# Side-chain replacements in a nanobody against a DUF697 protein

The target is a DUF697 domain-containing protein from Burkholderiales.

Target sequence: MANELFLPPSTLEDIEATKSRCKALVTKRALMSAGVSMVPIPGLDFATDVGLLMRLLPEINRLFGLTPAQIERLNPRKQILVYRAMVTFGGALIGRLVTQSLVIQTLKSVGIRLTTKQATKYVPIAGQALSAALGFTAIRYVGLKHIEDCVRVLKGVINDEQQAAAGYPKAERVR

Starting nanobody, numbered sequentially along the chain: QVQLQESGGGLVQPGGSLRLSCAASGTGFNLGDMGWYRQAPGKERELVASIFSDDDTIYAESVEGRFTISRDNVKNTLYLQMNSLKPEDTAMYYCRDYLTNSWGQGTQVTVSS

The two are predicted to dock like this:
């Protein structure tokens, strides 16, 4: 199957398998970004990190079946369940075209979070870490967080499908 | 600034074992995402093993099953247990902290009869 219209994983076992595959992909790409250079490069090497995430985040969406194109090909009932789960459980990246501005915003917010977490432990170096060394950690954090958001959305869809199949009424099912 | 100091290298016969240590120091430092790298003369530095903040690990294919990465967060020390050493494991071994991109100065491991 070569097309981008693959269905989302539909069982908990398949979700876990996809999670593991994506985690390995994220970790491999973050290690490639880290490279072996001992010489600090001024700035965050931000363009490289942005470019890597511009490729990585859509691939995670594709493997979970959660690109806009994949969602649009679902039957209308499943589309509603997916969008509802995205509002309830999802992060900012699911079901969207991953734009450069969104990646830049994500990296900046993660960089602040990472330097704040490390400030209690690395106060003298927090600015230096932000400028030179955040590539691996930021990419892995962003990637893993996004994977967890995808997993949460799909588990929500499975739960809602099971309740609908069992015939249990919900007040909001009248639409 | 994080300071990393490797130790535990030396001369060992093929089939032998060594345990490398990497002591980490610096105000407020705790071990997170870290790795061991090595560089043989005339070769590029290569990844040997990494351990991450969620305790997941990755090994180079050439060392998997023989080397074990671990850490002690109380002592702020990263370890590499190297078993069944081969002459091709001869290299300078470096520890690295990924968050700060800090490297130690290295410890030499030489495997020869």
């Amino acid at each position: 199957m070569a097309n981008e219209l693959f269905l989302p994983p539909s069982t908990l076992e398949d979700i876990e398998a996809t999670k593991s595959r994506c985690k390995a992909l994220v970790t491999k790409r973050a290690l490639m970004s880290a490279g072996v250079s001992m010489v600090p490069i001024p700035g965050l090497d931000f363009a490289t990190d942005v470019g890597l995430l511009m490729r990585l985040l859509p691939e995670i969406n594709r493997l979970f079946g959660l690109t806009p194109a994949q969602i649009e090909r679902l039957n209308p009932r499943k589309q509603i369940l997916v969008y509802r789960a995205m509002v309830t459980f999802g992060g900012a990246l699911i079901g969207r075209l991953v734009t450069q501005s969104l990646v830049i915003q994500t990296l900046k917010s993660v960089g602040i979070r990472l330097t704040t977490k490390q400030a209690t432990k690395y106060v003298p170096i927090a600015g230096q870490a932000l400028s030179a060394a955040l590539g691996f950690t930021a990419i892995r954090y962003v990637g893993l967080k996004h994977i967890e958001d995808c997993v949460r959305v799909l588990k929500g869809v499975i739960n809602d499908e099971q309740q609908a199949a069992a015939g249990y009424p919900k007040a909001e099912r009248v639409r | 600034q994080v300071q990393l100091q490797e130790s535990g290298g030396g001369l060992v016969q093929p089939g032998g074992s060594l345990r490398l240590s990497c002591a980490a120091s610096g105000t407020g430092f705790n071990l997170g995402d870290m790795g061991w790298y090595r560089q043989a003369p005339g070769k590029e530095r290569e990844l040997v093993a990494s351990i991450f903040s969620d305790d997941d690990t990755i090994y180079a294919e050439s060392v998997e099953g023989r080397f074990t990465i671990s850490r002690d967060n109380v002592k702020n020390t990263l370890y590499l247990q190297m078993n069944s050493l081969k002459p091709e494991d001869t290299a300078m071994y470096y520890c690295r902290d990924y968050l700060t991109n800090s490297w130690g100065q290295g410890t030499q491991v030489t495997v020869s009869s």

All structures and effects here are computed, with outcomes drawn from comparisons of predicted interfaces rather than from measurements.

## Trial 1

The template, meaning the best binder so far, is initially the starting nanobody. What do Arg96Tyr and Tyr98Val do to its CDR3?

They are predicted to be very harmful. In the template, Arg96 hydrogen-bonds to the backbone of target Ala34 and Gly35, while Tyr98 rests against target Leu31, Ala34 and Phe136. The variant has no reliable pose, perhaps because tyrosine cannot mimic arginine's hydrogen bonding and valine covers less surface than a ring.

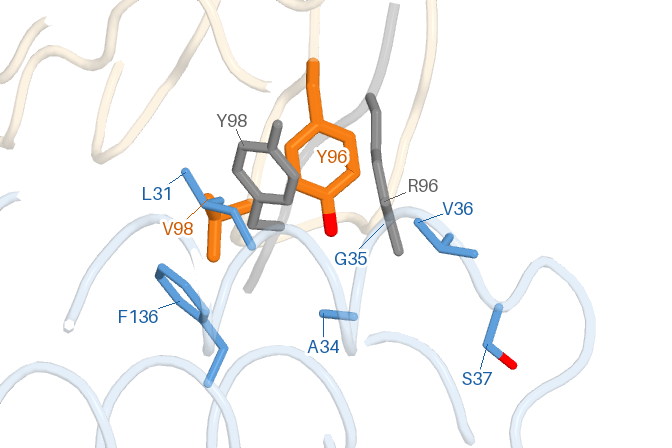
Arg96Tyr and Tyr98Val near target Ala34, Gly35 and Phe136, with old side chains gray, new ones orange and target residues blue. These views use one predicted model apiece and draw its polar contacts as dashes; the text goes by what most predictions agree on, which may be fewer bonds.

## Trial 2

How does the binder respond to Phe29Ser, Asp56Ile, Thr100Ser and Asn101Asp?

The modelled interaction gets much weaker. Serine removes the CDR1 ring lying against target Tyr122, and isoleucine cannot keep CDR2's salt bridge to target Lys23. Positions 100 and 101 only graze the target, but no replacement can be singled out.

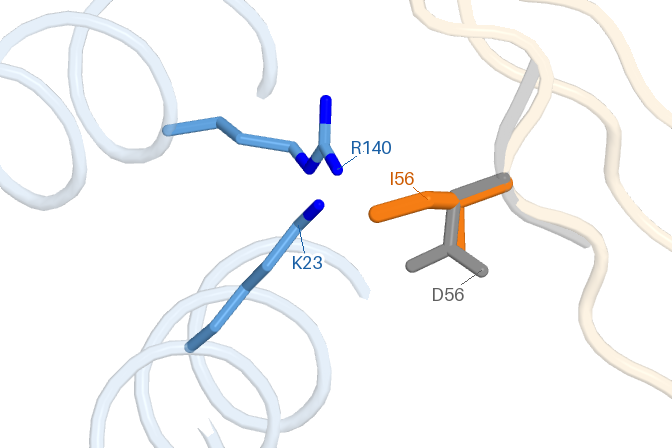
Asp56Ile near target Lys23 and Arg140, on the template's pose.

## Trial 3

What follows from Phe29Leu, Asp97Gly, Tyr98Leu and Leu99Met?

This set underperforms in silico, and its placement is uncertain. The leucines remove rings that meet target Tyr122 and Phe136, while methionine alters the contact with target Thr137. Asp97 makes no consistent contact, though glycine might loosen CDR3.

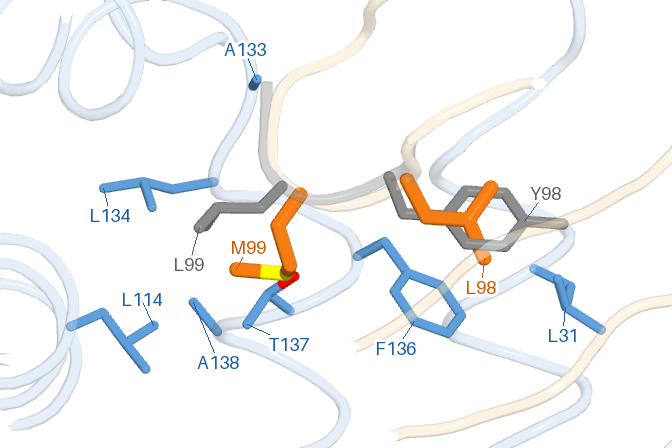
Tyr98Leu and Leu99Met overlaid near target Leu31, Phe136 and Thr137.

## Trial 4

What is the effect of Asp56Tyr, Ile58Val and Leu99Trp?

Together they are predicted to boost binding, and the variant becomes the template. Tyr56 trades a salt bridge for packing against target Lys23 and Thr27, and Val58 still touches target Leu31. Trp99 keeps the contact with target Thr137 and also reaches target Leu114, Gln118 and Leu134. The larger rings plausibly bury more surface, though neither is tested alone.

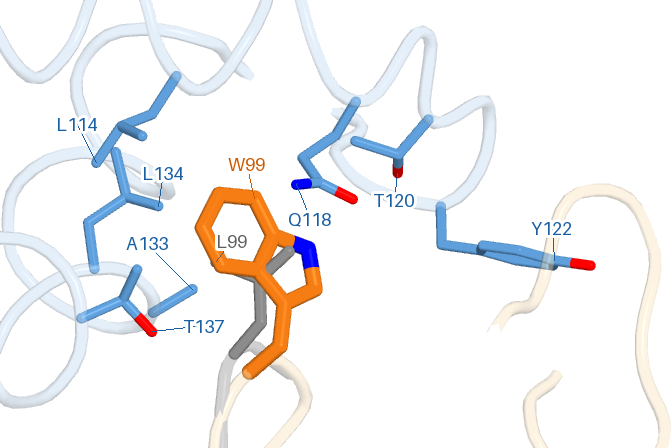
Leu99Trp among target Leu114, Gln118, Leu134 and Thr137.

## Trial 5

How do Gly26Ala, Ser50Thr and Val58Leu fare?

They are predicted to diminish binding sharply. In CDR2, Ser50 brushes target Leu31 and Val58 packs against it, so enlarging both may crowd that helix. Gly26 has no regular contact, and without a dependable pose, crowding remains a guess.

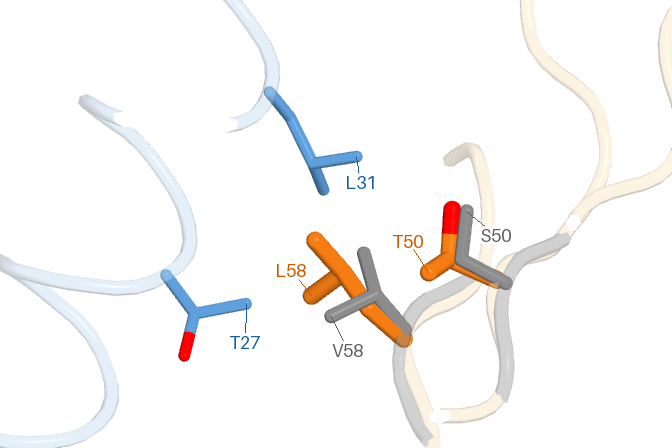
Ser50Thr and Val58Leu overlaid near target Thr27 and Leu31.

## Trial 6

What happens with Gly26Lys, Phe52Trp, Asp54Glu and Trp99Arg?

The variant underperforms badly in silico. Phe52 sits among target Thr27, Leu31, Phe136 and Arg140, where tryptophan may be too large. Glutamate lengthens the acid that pairs with target Lys23 and Arg140, and Arg99 brings charge to a largely nonpolar patch.

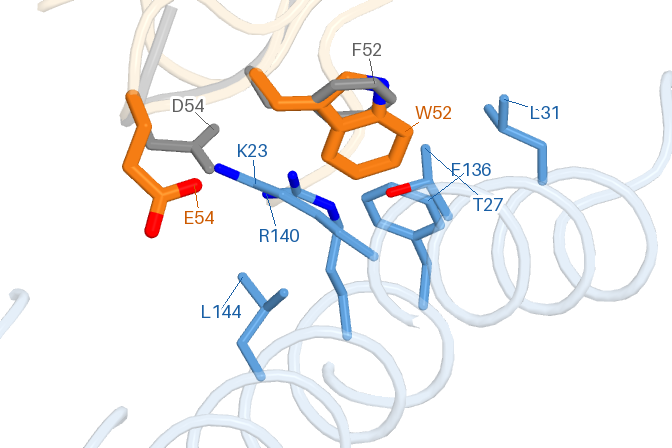
Phe52Trp and Asp54Glu near target Lys23, Phe136 and Arg140, on the template's pose.

## Trial 7

What do Asp33Ser, Tyr56Glu, Val58Tyr and Trp99Arg do together?

The modelled interaction becomes far weaker. Serine shortens the CDR1 side chain touching target Phe136, and tyrosine adds bulk beside target Leu31. The rings at 56 and 99 both give way to charged groups, probably sacrificing packing.

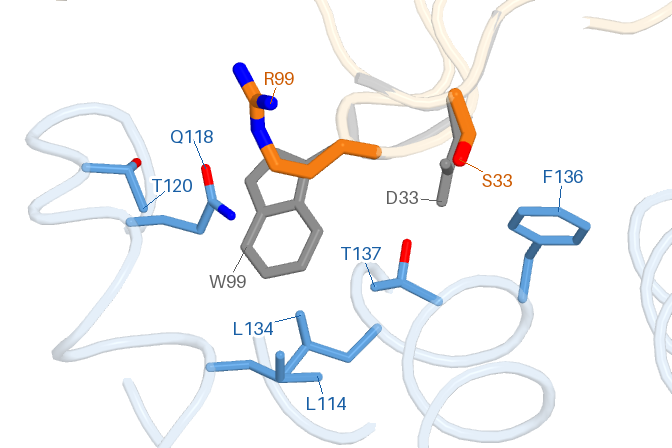
Asp33Ser and Trp99Arg overlaid near target Leu134, Phe136 and Thr137.

## Trial 8

How does the template take Gly26Val, Asp33Tyr, Asp54Gln and Tyr56Thr?

The combination is predicted to be strongly harmful. Neutral glutamine cannot form Asp54's salt bridges to target Lys23 and Arg140, and threonine offers target Lys23 and Thr27 less surface than Tyr56 does. Tyr33 may also crowd target Phe136.

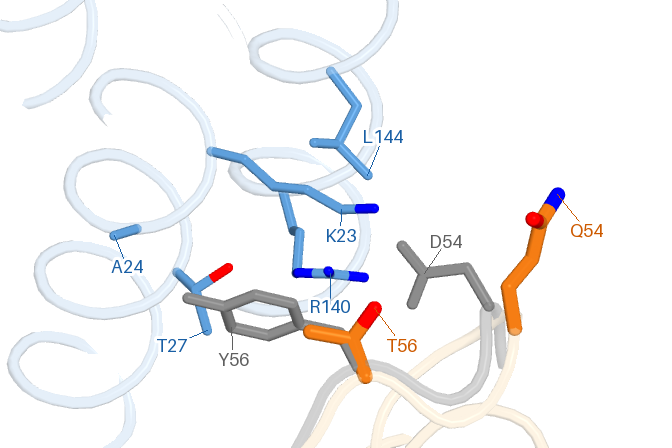
Asp54Gln and Tyr56Thr overlaid near target Lys23, Thr27 and Arg140.

## Trial 9

What comes of Asn30Asp, Leu31Ile, Ser53Tyr and Thr100Lys?

The variant outperforms the template in silico and takes its place. Asn30 only skims target Gln118, whereas Asp30 forms a salt bridge with target Lys121. Ser53 has no lasting contact, but Tyr53 reaches helical target residues Tyr141 and Leu144. Binder Ile31 and Lys100 make no consistent contacts, so the added charge pair and ring are the likelier contributors.

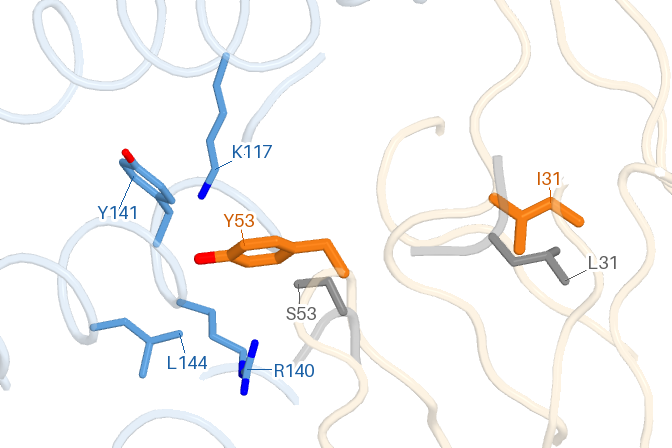
Ser53Tyr and Leu31Ile with target Arg140, Tyr141 and Leu144.

## Trial 10

What results from Asp33Glu, Tyr56Ser, Arg96Pro and Tyr98Ile?

Binding is predicted to diminish greatly. Asp33 now hydrogen-bonds to target Thr137, an arrangement that longer glutamate may upset. Proline cannot donate Arg96's hydrogen bonds to the target backbone, and both tyrosine rings are lost, leaving several possible causes.

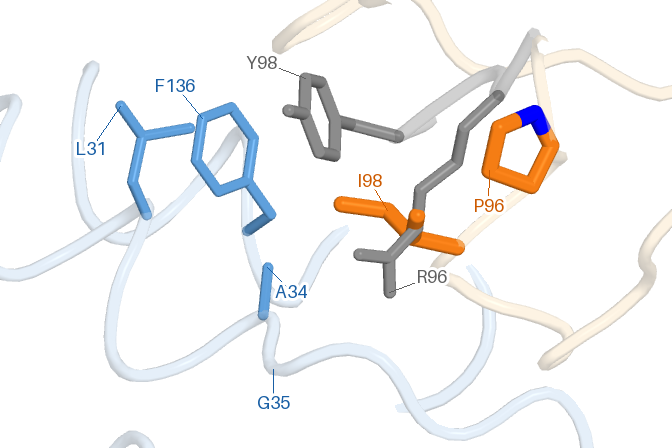
Arg96Pro and Tyr98Ile near target Leu31, Ala34 and Gly35, on the template's pose.

## Trial 11

How do Phe52Trp and Trp99Leu compare with the template?

They underperform by a wide margin in silico. Leucine likely gives up Trp99's reach to target Leu114, Val123 and Leu134, but the starting binder docks with leucine there. Suspicion therefore leans toward Trp52, which may overfill the space between target Leu31 and Phe136.

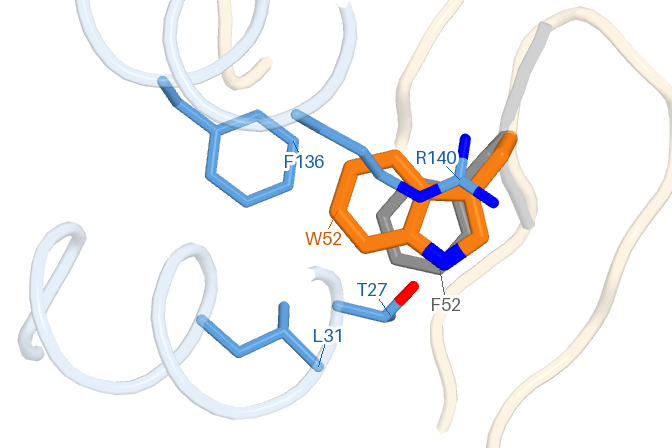
Phe52Trp overlaid among target Thr27, Leu31, Phe136 and Arg140.

## Trial 12

What is the outcome of Asp30Thr, Asp33Asn, Ser50Lys and Arg96Leu?

The modelled interaction weakens drastically. Threonine cannot keep the salt bridge to target Lys121, nor leucine the hydrogen bonds to target Ala34 and Gly35. Asparagine changes the partner of target Thr137, and Lys50 puts a long, charged side chain beside nonpolar target Leu31.

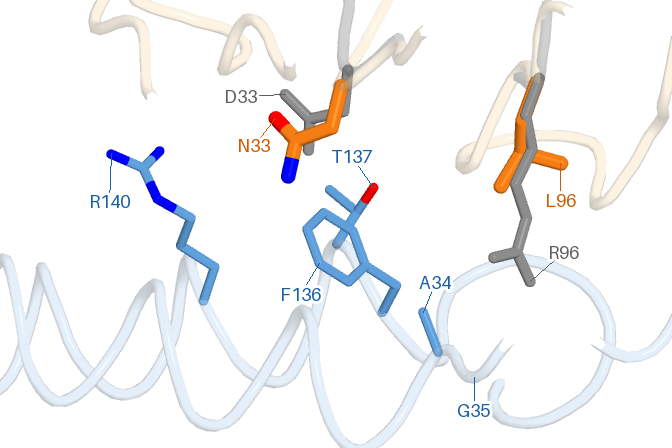
Asp33Asn and Arg96Leu overlaid near target Ala34, Gly35 and Thr137.

## Trial 13

What do Asp33Ala and Ser50Glu change?

The pair is predicted to be very harmful, and no trustworthy pose emerges. Alanine's side chain cannot hydrogen-bond to target Thr137, while glutamate adds bulk and charge next to target Leu31. Either could be responsible.

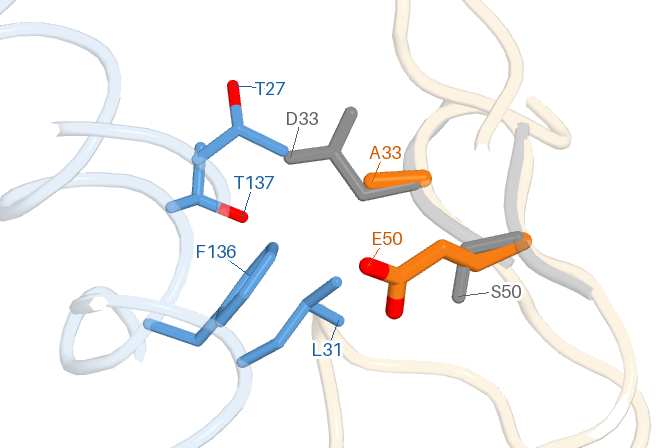
Asp33Ala and Ser50Glu overlaid near target Leu31, Phe136 and Thr137.

## Trial 14

What happens with Ser50Gly and Trp99Leu?

They are predicted to be helpful, and this variant is the new template. Gly50 gives up a faint contact with target Leu31, and Leu99 retains only target Thr137. Binder Arg45 also loses target Met38, Val58 loses target Leu31, and Trp103 loses its hydrogen bond to the backbone of target Ser37.

These losses do not explain the gain. Glycine may let the target helix settle more comfortably, which would fit the poor showing of every variant with a larger residue at 50. The result also strengthens the case against Trp52 in trial 11.

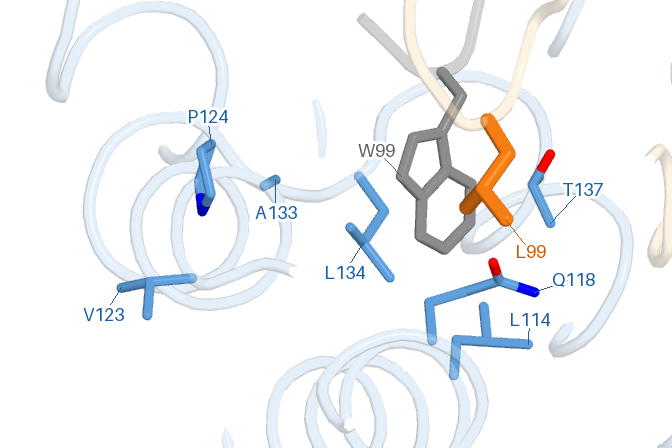
Trp99Leu near target Leu114, Val123, Leu134 and Thr137.

## Trial 15

How do Asp54Gln, Arg96Tyr and Leu99Pro affect the binder?

They are predicted to diminish binding severely. The charge facing target Lys23 and Arg140 disappears, along with the arginine that hydrogen-bonds to the target backbone. Proline could also distort CDR3 beside target Thr137.

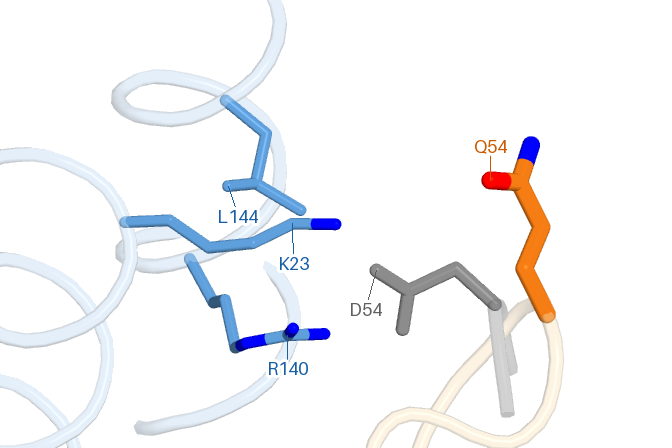
Asp54Gln near target Lys23 and Arg140, on the template's pose.

## Trial 16

What follows from Thr27Val, Asp54Glu, Tyr56Leu and Tyr98Phe?

The modelled interaction is much weaker. Binder Thr27 makes no regular contact. Glu54 keeps the charge but may misplace it against target Lys23 and Arg140, Leu56 lacks a ring, and Phe98 lacks a hydroxyl. Even mild replacements can apparently be costly in combination.

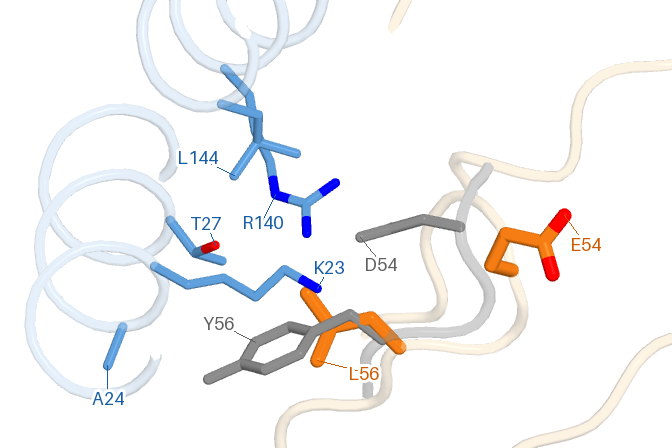
Asp54Glu and Tyr56Leu overlaid near target Lys23, Thr27 and Arg140.

## Trial 17

What is the effect of Ile31Phe, Tyr98Asn and Leu99Asn?

This variant heavily underperforms in silico. Binder Ile31 has no steady partner, but Tyr98 covers target Leu31, Ala34 and Phe136, and Leu99 meets target Thr137. Small, polar asparagines probably suit this mostly hydrophobic surface poorly.

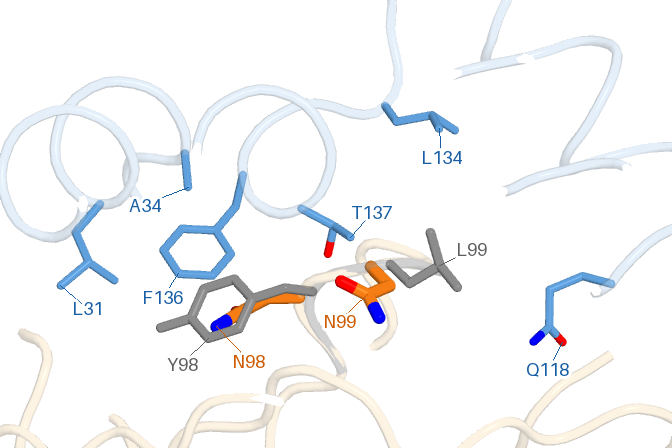
Tyr98Asn and Leu99Asn overlaid near target Leu31, Phe136 and Thr137.

## Trial 18

How does the binder fare with Phe52Met, Asp54Asn, Arg96Ser and Tyr98Trp?

The set is predicted to be highly harmful. Both rings against target Leu31 and Phe136 are exchanged for different shapes, Asn54 cannot form salt bridges, and Ser96 is probably too short to reach the target backbone.

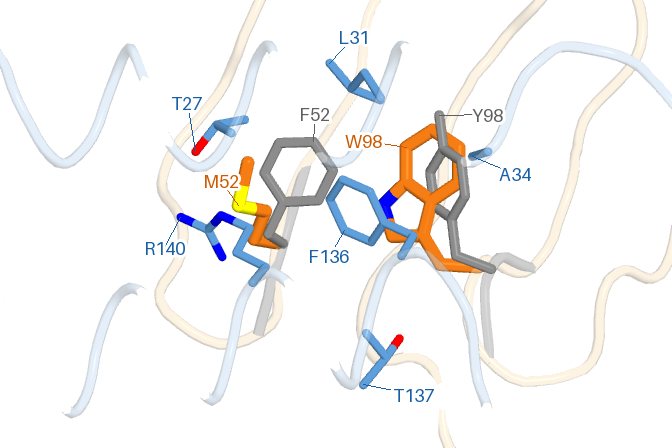
Phe52Met and Tyr98Trp overlaid near target Thr27, Leu31 and Phe136.

## What the predictions favor

The best design is the template from trial 14, which far outperforms the start in silico and has a confidently predicted interface. It carries Asn30Asp, Leu31Ile, Ser50Gly, Ser53Tyr, Asp56Tyr, Ile58Val and Thr100Lys, with leucine restored at 99.

Final sequence: QVQLQESGGGLVQPGGSLRLSCAASGTGFDIGDMGWYRQAPGKERELVAGIFYDDYTVYAESVEGRFTISRDNVKNTLYLQMNSLKPEDTAMYYCRDYLKNSWGQGTQVTVSS

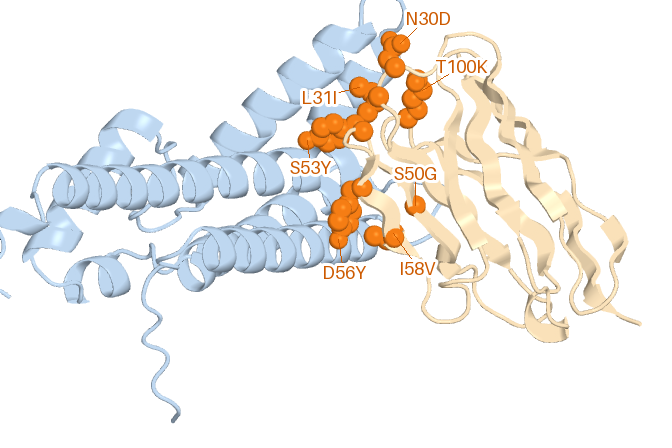
The final complex, with the target pale blue, the binder pale orange and side chains that differ from the start as orange spheres.

Because replacements always come in groups, individual preferences are inferences. The predictions favor an aromatic center, with binder Phe52 and Tyr98 against target Leu31 and Phe136. Around it they favor short acids, Asp54 for target Lys23 and Arg140 and Asp33 for target Thr137, plus Arg96 as a long hydrogen-bond donor to the backbone of target Ala34 and Gly35.

At the edges, binder Tyr56 covers target Lys23 and Thr27, Tyr53 meets target Leu144, and leucine or tryptophan at 99 suits target Thr137. The binder's framework contributes too, with Tyr37, Arg45 and Trp103 against target Val36 and Leu47 against target Leu31. Asp30's salt bridge is absent from the final model and may be dispensable.

The predictions argue against anything larger than serine at binder position 50, tryptophan at 52, longer or neutral residues at 33 and 54, charged or polar residues at 99, and giving up Arg96 or Tyr98.